# Building a two-helix grip on a type I restriction DNA specificity domain

The target is a bacterial type I restriction-modification DNA specificity domain, a protein family that recognises the DNA sequence its enzyme complex acts on. The binder is a 63-residue minibinder. Every structure and every outcome described here was computed; none was measured in a laboratory.

Target sequence: MTNLYTGNSINATQKQLYFSSGVGINYIATKDVDFNGNITYDNGIKIPDTYLDGFKISQPQSILLCLEGGSAGRKIGMLDQIVCFGNKLCSLSFYSGNNKFLYYFLQSPQFLNDFKENKSGIIGGVSLKNLGNISIPLVPLTEQARISQRVEQLFEKVNQF

Starting design: DSVTRELILQILQAMIFKLLKSIKDEERYKKIENRFFKVLKEMGYSDEEIEEVRKEFEELRRQ

Predicted structure:
């Protein structure tokens, strides 16, 4: 079972007046997540403690997945710090499971095909309800760790070789 | 086992293809692609399985 929620939008005026001071939790928009799992945290936009009551936060080892637009399903990254994030991004985590396995499964052809078939609406995105209906296999925790470690090792070998 | 091995291959193949689509430099593209096929050989995949993956990459690149 996964915990799923989208973040909060902010506009240019709010960014300039309240969120450009260099103080607070980093705010991640779709532009800060690339197609290869990299997240840029230091983009100049932070949410100070005094404004956090109006913002959703996500935790290290949670996944951010783009749900809307041309990048939907293609921009994905695993967090290494606490963040606020935009309304076009979804935070995903297991309540009980290995989030690295979730991260790698969300990049599998099985998931991507199901995601593509659930695209709808004018913006070409997937709703939280439809995302929540996509099957994610629940394998034993030791298998989740083993698959995750192996995929990670092999990908790093190819990418840094 | 073979089910786990296949899931690992499918995930890795999808991730590598996504990486390759982000690469504009032809020389770097070929280096990453060749390393991936070498890794598949080391994992024990047959020449036939590797050739199927190679054909899939070629088809997707033309799109």
């Amino acid at each position: 079972m996964t915990n799923l929620y989208t973040g909060n939008s902010i506009n240019a005026t709010q960014k300039q007046l309240y969120f450009s001071s260099g103080v607070g939790i980093n705010y991640i928009a779709t532009k800060d997540v690339d197609f290869n799992g990299n997240i840029t945290y230091d983009n100049g936009i932070k949410i100070p403690d005094t404004y956090l009551d109006g913002f959703k936060i996500s935790q290290p080892q949670s996944i951010l997945l783009c749900l809307e637009g041309g990048s939907a399903g293609r921009k994905i990254g695993m967090l290494d710090q606490i963040v606020c994030f935009g309304n076009k991004l979804c935070s995903l985590s297991f309540y009980s499971g290995n989030n690295k396995f979730l991260y790698y499964f969300l990049q599998s052809p099985q998931f991507l095909n199901d995601f593509k078939e659930n695209k709808s609406g004018i913006i070409g995105g997937v709703s939280l309800k439809n995302l929540g209906n996509i099957s994610i296999p629940l394998v034993p925790l030791t298998e989740q760790a083993r698959i995750s470690q192996r995929v990670e090792q092999l990908f790093e070998k190819v990418n840094q070789f | 086992d073979s089910v786990t091995r296949e899931l690992i291959l499918q995930i890795l193949q999808a991730m590598i293809f996504k990486l390759l689509k982000s690469i504009k430099d032809e020389e770097r593209y070929k280096k990453i692609e060749n390393r991936f096929f070498k890794v598949l050989k080391e994992m024990g995949y047959s020449d036939e399985e590797i050739e199927e993956v190679r054909k899939e990459f070629e088809e997707l690149r033309r799109q």

The starting design laid two helices against the target. On its first helix, Leu7, Ile8, Ile11, Leu12, Met15, Ile16 and Leu19 formed a greasy stripe facing target residues such as Phe101, Tyr104, Val151, Leu154 and Phe155. The second helix added Arg35, Phe36 and Val39 around target Val158, and Glu42 paired with the target's Lys157. Polar contacts to target Phe35 and Asn36 sat near the end of the first helix.

Each design below changed the parent sequence, meaning the best design so far. Edits were carried forward only when predicted affinity rose.

## Leu19→Asn/Ser22→Tyr/Val39→Glu

This design put new side chains at two first-helix positions and one on the second. Predicted affinity fell sharply, so the parent sequence stayed as it was. Leu19 had rested on target Phe155 and Asn159; Asn19 kept only Phe155. Tyr22 lost Ser22's hydrogen bond to Asn36. Glu39 gained a salt bridge with Lys157 but gave up Val39's contact with Val158. A likely reason is that polar groups replaced greasy ones in a largely hydrophobic area.

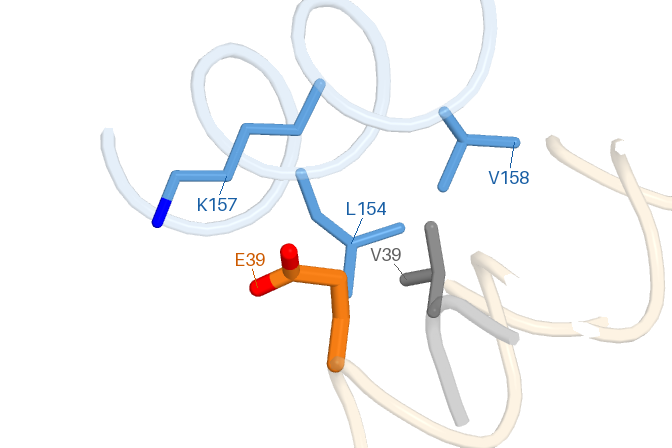
Val39→Glu on the binder (old side chain gray, new one orange), with target Leu154, Lys157 and Val158 in blue. Here and below, any dashes link polar atoms that lie close in one sampled model; only those that persist from model to model count as bonds in the text.

## Gln10→Lys/Leu19→Tyr

Both edits fell on the first helix. The result was a steep drop in predicted affinity, and neither was kept. Gln10 had packed against target Pro109, which Lys10 only grazed. Tyr19 held on to Asn159 but lost Phe155. A new salt bridge between binder Asp1 and target Arg146 did not make up the difference. Tyrosine's bulk and polar hydroxyl may suit this spot less well than leucine.

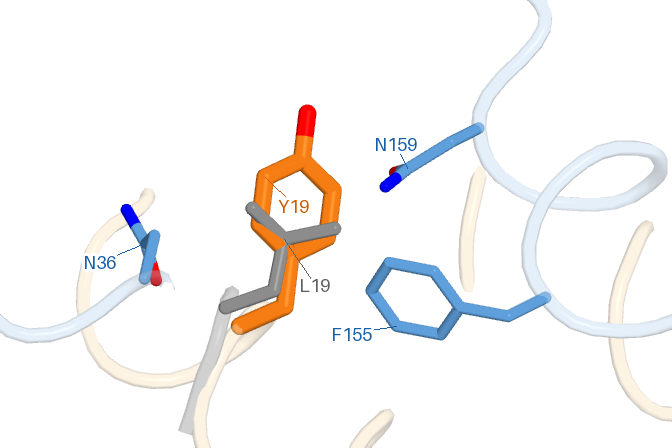
Leu19→Tyr on the binder, with target Asn36, Phe155 and Asn159.

## Ala14→Glu/Ile16→Tyr/Arg35→Glu

Two of these edits sat on the first helix and one on the second. Predicted affinity fell sharply again. In the parent sequence, Ala14 touched target Pro109, Ile16 lay on Phe155 and Val158, and Arg35 also covered Val158. The model did not settle on a dependable position for this variant, so its new contacts cannot be read. Two added negative charges and a larger, more polar residue at 16 may all have counted against it.

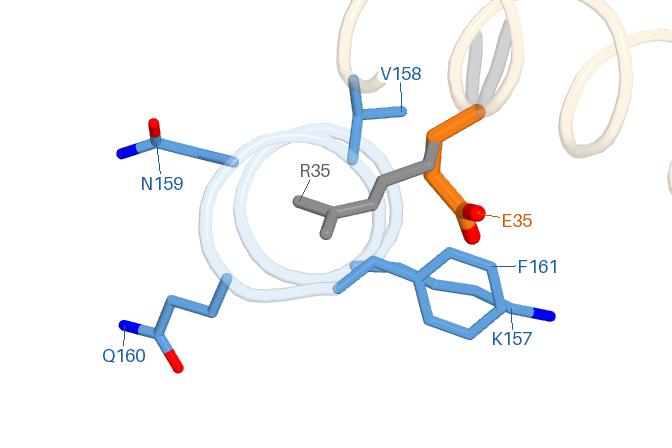
Arg35→Glu, laid onto the earlier design's pose, with target Lys157, Val158, Asn159, Gln160 and Phe161.

## Ala14→Gly/Arg28→Tyr

Here one edit was on the first helix and the other on the second. Predicted affinity rose, and both edits joined the parent sequence. Gly14 made only light contact with target Gln107 and Pro109, while Tyr28 brushed Asn159 and Phe161. The clearer gains were at unchanged residues: Leu7 now reached Pro137 and Ile147, and Ile11 reached Phe105. Less bulk at position 14 may have helped the neighbouring residues settle, but the two edits were never separated.

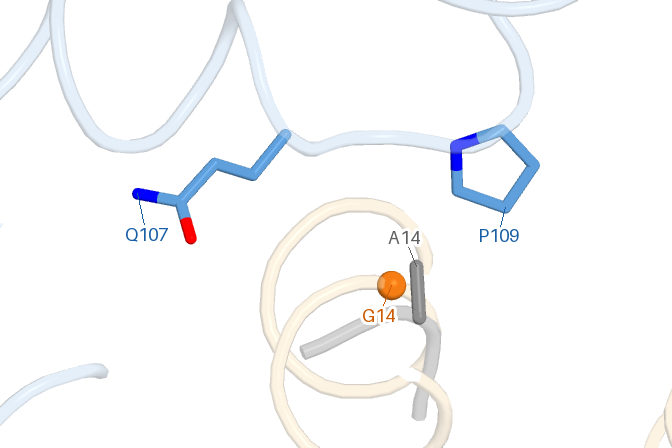
Ala14→Gly on the binder, with target Gln107 and Pro109.

## Ile16→Met/Phe36→Gln

This design changed one hydrophobic residue on each helix. It brought a sharp fall in predicted affinity. Ile16 had rested on target Phe155 and Val158; Met16 moved to Leu154 instead. Gln36 still touched Val158, as Phe36 had. Nearby, Leu12 lost Phe155 and Leu19 lost Asn159. Methionine is hydrophobic too, so its longer, more flexible shape may be what fitted poorly.

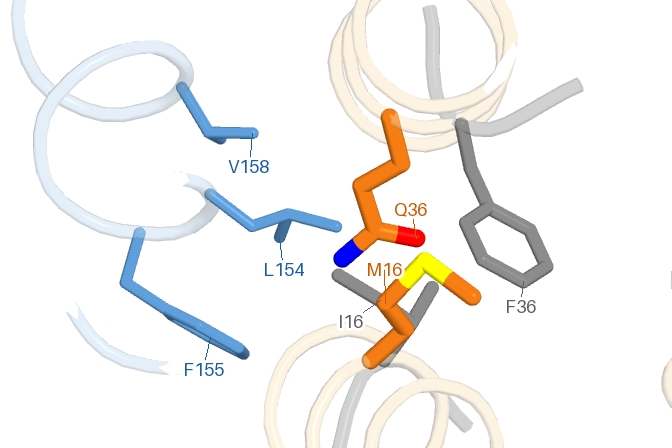
Ile16→Met and Phe36→Gln on the binder, with target Leu154, Phe155 and Val158.

## Leu7→Val/Leu19→Val

Both edits trimmed a first-helix leucine to valine. Predicted affinity fell, though less steeply than in the previous design, and the leucines stayed. Val7 kept target Phe101, Pro137 and Ile147 but lost Phe105. Val19 kept both of its partners, Phe155 and Asn159. The shorter side chains probably filled the surface less completely.

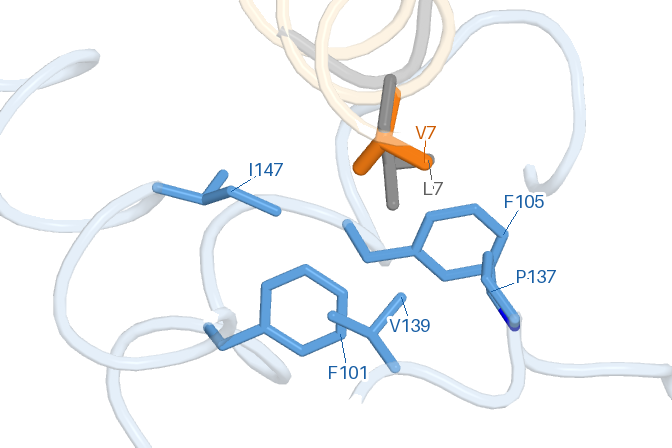
Leu7→Val on the binder, with target Phe101, Phe105, Pro137, Val139 and Ile147.

## Met15→Phe/Leu19→Trp

These edits placed two aromatic rings on the first helix. Predicted affinity dropped sharply. Met15 had touched target Tyr104, Gln107, Val151 and Phe155; Phe15 lost the last of these. Trp19 kept Phe155 and Asn159 and added Val158, yet Leu12 also lost its contact with Phe155. The larger, rigid rings may have crowded the site, since extra contact at 19 brought no benefit.

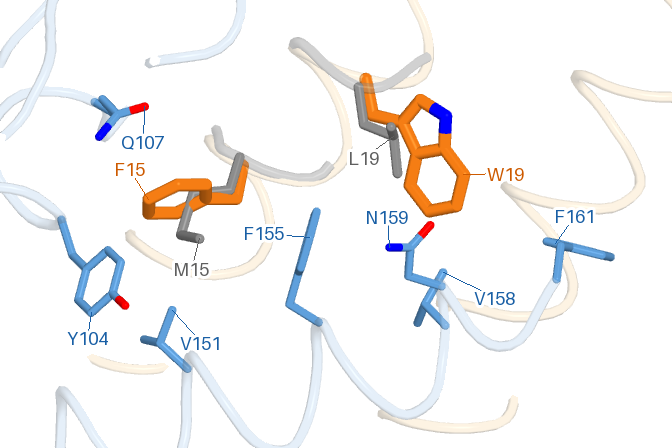
Met15→Phe and Leu19→Trp on the binder, with target Tyr104, Gln107, Val151, Phe155, Val158, Asn159 and Phe161.

## Thr4→Lys/Gln10→His

This pair lay toward the start of the first helix. Predicted affinity held about level, so the parent sequence was unchanged. Thr4 had hydrogen-bonded to target Glu143 and touched Ile147. Lys4 formed a salt bridge with Glu143 but sat near the like-charged Arg146, so gain and cost may have roughly cancelled. His10, like Gln10, made only slight contact with Ser108 and Pro109.

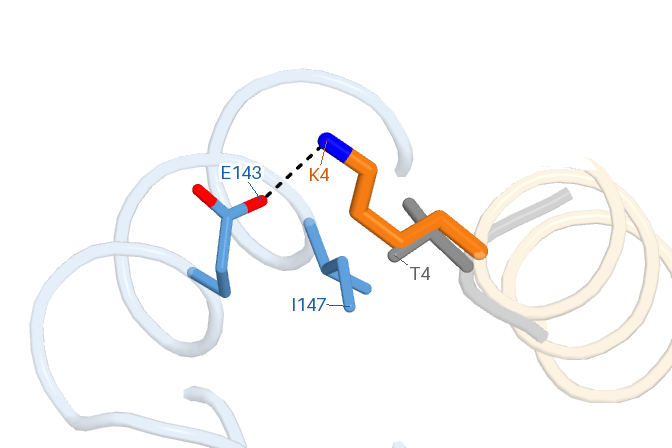
Thr4→Lys on the binder, with target Glu143 and Ile147.

## Leu7→Phe/Ser22→Thr

Both edits enlarged a first-helix side chain. Predicted affinity fell, and neither was carried forward. Leu7 had touched target Phe101, Phe105, Pro137 and Ile147. Phe7 lost both phenylalanines and picked up Val139. Thr22 made fuller contact with Asn36 than Ser22 had. The bulkier ring at position 7 may simply fit this pocket less well.

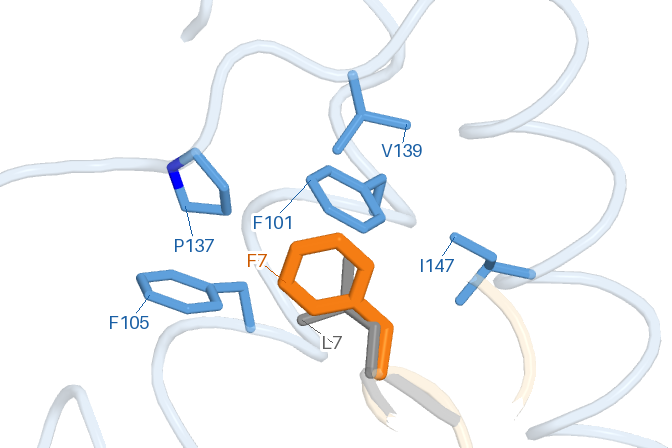
Leu7→Phe on the binder, with target Phe101, Phe105, Pro137, Val139 and Ile147.

## Ile16→Val/Leu19→Pro/Arg35→Tyr

Two first-helix residues and one second-helix residue changed together. Predicted affinity fell sharply. Val16 kept target Val158 but lost Phe155, and Pro19 had no steady contact at all. Arg35's side chain had hydrogen-bonded to the backbone of Val158 and Gln160; Tyr35 lost those bonds and touched Phe161 instead. Proline commonly disrupts helices, which is one plausible contributor.

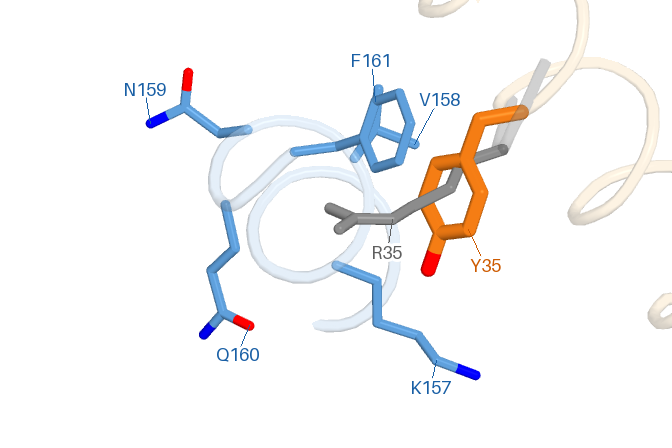
Arg35→Tyr on the binder, with target Lys157, Val158, Asn159, Gln160 and Phe161.

## Arg35→Glu/Phe36→Leu

These neighbours both sat on the second helix. The design showed a steep fall in predicted affinity. Glu35 lost Arg35's two backbone hydrogen bonds and its contact with target Val158, shifting to Phe161. Leu36 lost the steady contact with Val158 that Phe36 had made. Glutamate's negative charge is poorly suited to replacing arginine as a hydrogen-bond donor, which may explain part of the loss.

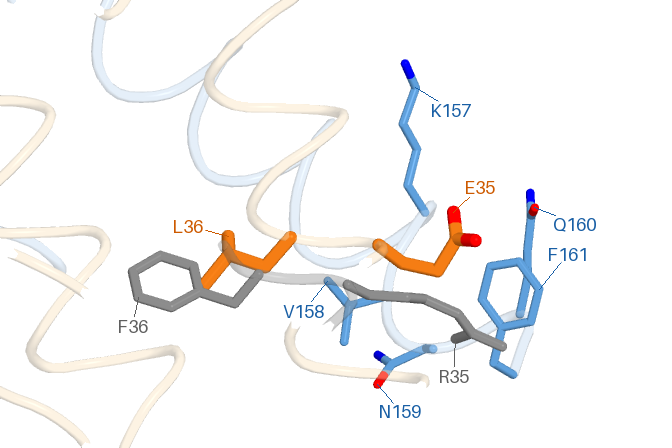
Arg35→Glu and Phe36→Leu on the binder, with target Lys157, Val158, Asn159, Gln160 and Phe161.

## Met15→Leu/Arg35→Lys

This design made one conservative swap on each helix. Predicted affinity barely moved, and the parent sequence stayed. Leu15 kept target Tyr104, Gln107 and Phe155 but lost Val151. Lys35 still covered Val158 and hydrogen-bonded to the backbone of Lys157. Each edit preserved the basic character of its position, greasy at 15 and positively charged at 35, which fits the level result.

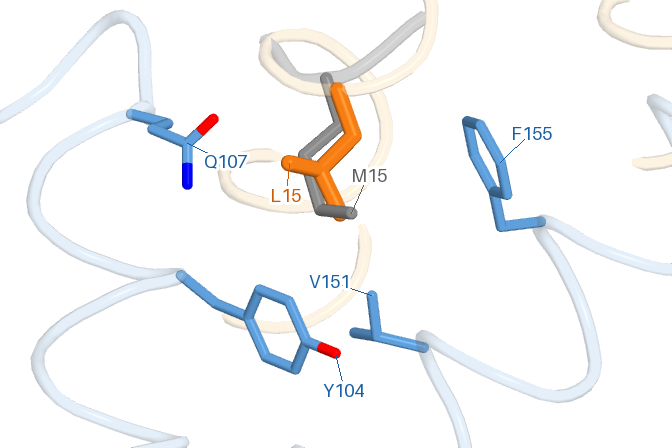
Met15→Leu on the binder, with target Tyr104, Gln107, Val151 and Phe155.

## Ile8→Val/Met15→Ile/Ile16→Gly

All three edits were on the first helix. Predicted affinity fell. Val8 kept target Ile147 but lost Arg150 and Val151. Ile15 lost only Val151. Gly16, with no side chain to offer, barely met Phe155 and no longer reached Val158. Lost hydrophobic surface is a reasonable explanation, though the edits' shares cannot be divided.

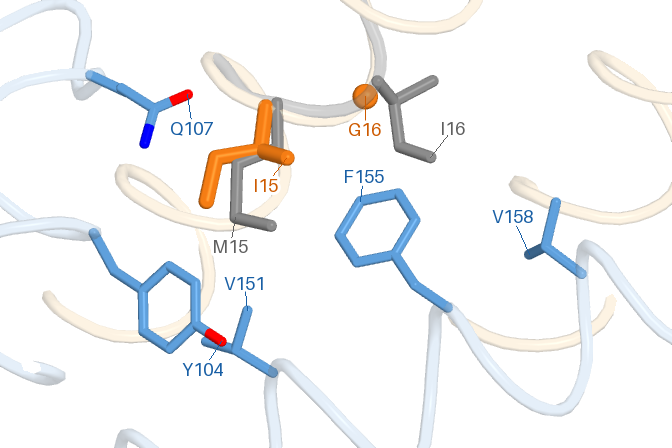
Met15→Ile and Ile16→Gly on the binder, with target Tyr104, Gln107, Val151, Phe155 and Val158.

## Leu12→Met/Gly14→Gln/Ile32→Leu

Two first-helix positions and one second-helix position changed. Predicted affinity fell sharply. Met12 kept target Leu154 and Phe155 and added Val151, while Leu32 added Phe161 to Val158. Gln14 reached Leu112. Meanwhile Leu7 lost Pro137 and Ile147, and Ile11 lost Phe105: the very contacts that had appeared alongside Gly14. Renewed bulk at 14 may be involved.

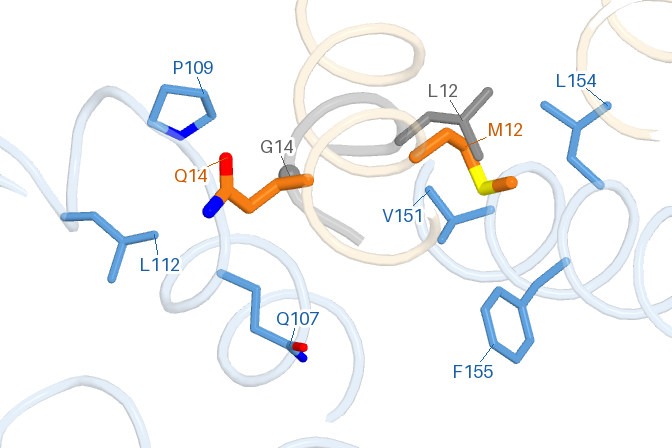
Leu12→Met and Gly14→Gln on the binder, with target Gln107, Pro109, Leu112, Val151, Leu154 and Phe155.

## Ile11→Asn/Arg35→Tyr

This design changed one residue on each helix. Predicted affinity dropped steeply. Asn11 kept all of Ile11's partners, target Tyr104, Phe105 and Val151, and added Phe101 plus a hydrogen bond to Phe105's backbone. Tyr35 again lost Arg35's backbone hydrogen bonds. Contacts at 11 alone do not explain the fall, but a polar group among greasy and aromatic neighbours may carry a cost.

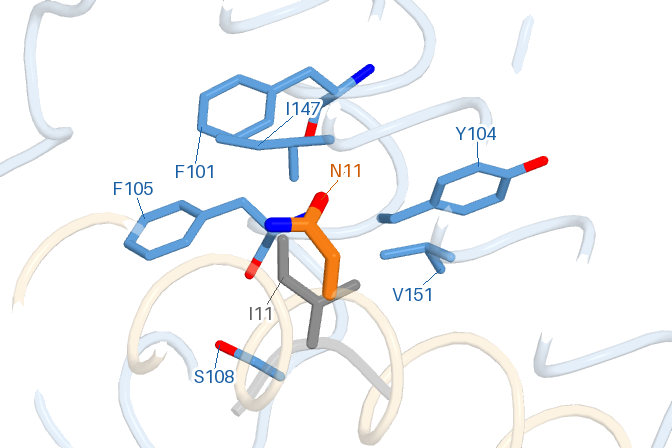
Ile11→Asn on the binder, with target Phe101, Tyr104, Phe105, Ser108, Ile147 and Val151.

## Met15→Trp/Leu19→His/Arg35→Gln

Three contact positions changed here, two on the first helix and one on the second. Predicted affinity fell sharply. Trp15 swapped target Gln107 for Glu152. His19 kept Phe155 and hydrogen-bonded to Asn159. Gln35 kept Val158 and its bond to the backbone of Gln160, but lost the one to Val158. Most contacts survived, so they explain the size of the drop poorly; tryptophan's bulk and histidine's polarity are possible factors.

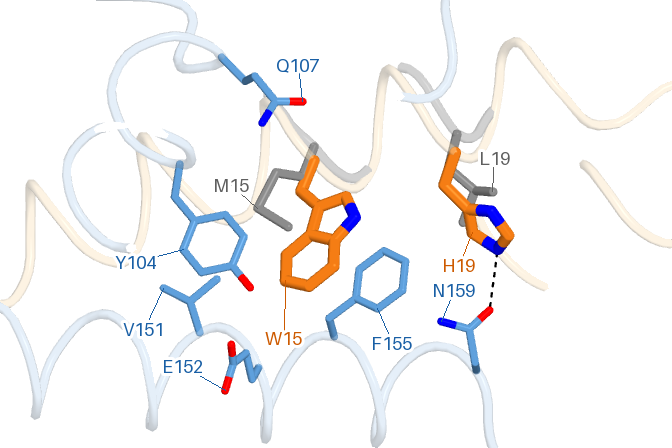
Met15→Trp and Leu19→His on the binder, with target Tyr104, Gln107, Val151, Glu152, Phe155 and Asn159.

## Ile11→Met/Phe36→Arg

One hydrophobic residue on each helix was replaced. Predicted affinity stayed about the same, and the parent sequence was retained. Met11 kept target Tyr104, Phe105 and Val151 and added Phe101 and Ile147. Arg36 only skimmed Val158, where Phe36 had made firmer contact. Methionine keeps position 11 hydrophobic, which may be why the change was tolerated.

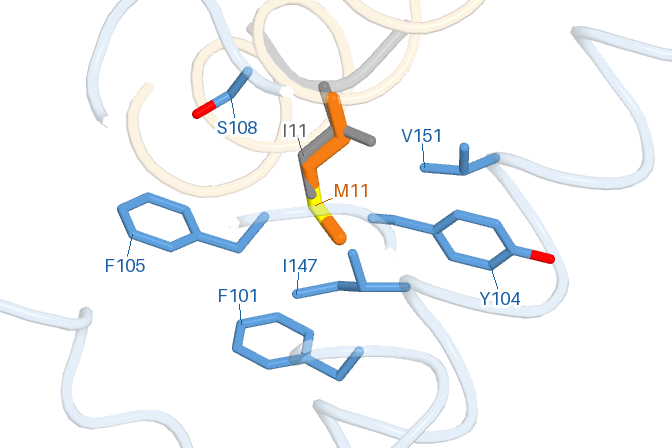
Ile11→Met on the binder, with target Phe101, Tyr104, Phe105, Ser108, Ile147 and Val151.

## Lys21→Arg/Lys31→Arg/Met43→Ala

This design swapped two lysines for arginines and shortened a second-helix methionine. Predicted affinity rose, and all three edits were carried forward. Arg21 sat near the target's like-charged Arg74, Arg31 lightly touched Phe161, and Ala43 kept Met43's contact with Leu154. Leu12 gained Val151 while Leu7 lost Ile147. These modest shifts do not clearly explain the rise, and no variant separated the edits.

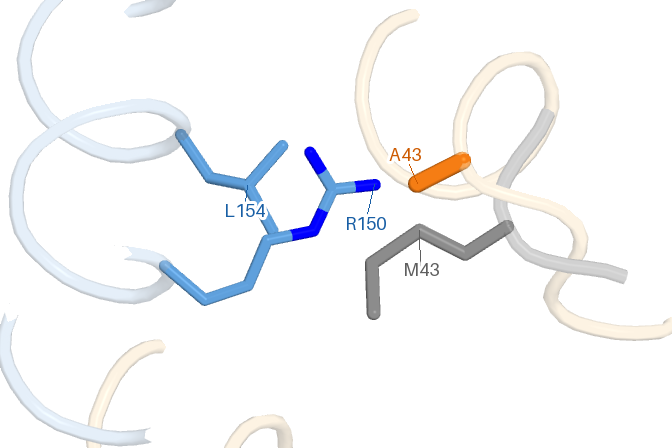
Met43→Ala on the binder, with target Arg150 and Leu154.

## The final design

The last design was the best overall, with predicted affinity far above the start. It carried Ala14→Gly, Lys21→Arg, Arg28→Tyr, Lys31→Arg and Met43→Ala.

Final design: DSVTRELILQILQGMIFKLLRSIKDEEYYKRIENRFFKVLKEAGYSDEEIEEVRKEFEELRRQ

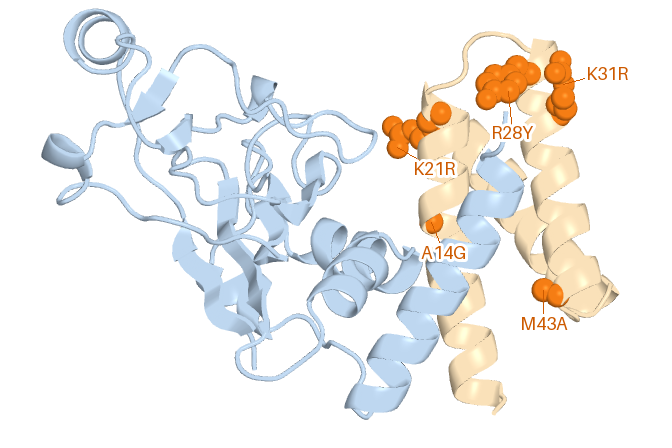
The whole final complex, target pale blue and binder pale orange, with the side chains that differ from the start as orange spheres.

## What this target wants from a binder

The predictions favor a continuous hydrophobic stripe on the first helix, set against the target's Phe101, Tyr104, Phe105, Val151, Leu154, Phe155 and Val158. Leucine looks best at 7 and 19: every replacement tried there came with a fall, although always alongside other edits. Isoleucine is favored at 16, where larger, smaller and more flexible substitutes all appeared in weaker designs. Position 11 accepted methionine, while asparagine came with a sharp drop. Position 15 accepted leucine; phenylalanine and tryptophan appeared only in designs that fell sharply.

Position 14 seems to want very little side chain. Glycine arrived with a rise, and glutamate and glutamine with steep falls, but none was tested alone.

On the second helix, position 35 favors a long, positively charged side chain that can hydrogen-bond to the target's backbone around residues 157 to 160. Lysine held level there, whereas glutamate, tyrosine and glutamine came only with sharp falls. Position 36 is less clear: arginine was tolerated, so firm contact from phenylalanine may not be essential.

What to avoid, on these predictions, is polarity or charge within the greasy stripe, proline in its helix, and oversized rings at 7, 15 and 19. Counting contacts is not enough, either. Several designs gained contacts and still fell, so a new touch matters less than whether the side chain suits its surroundings.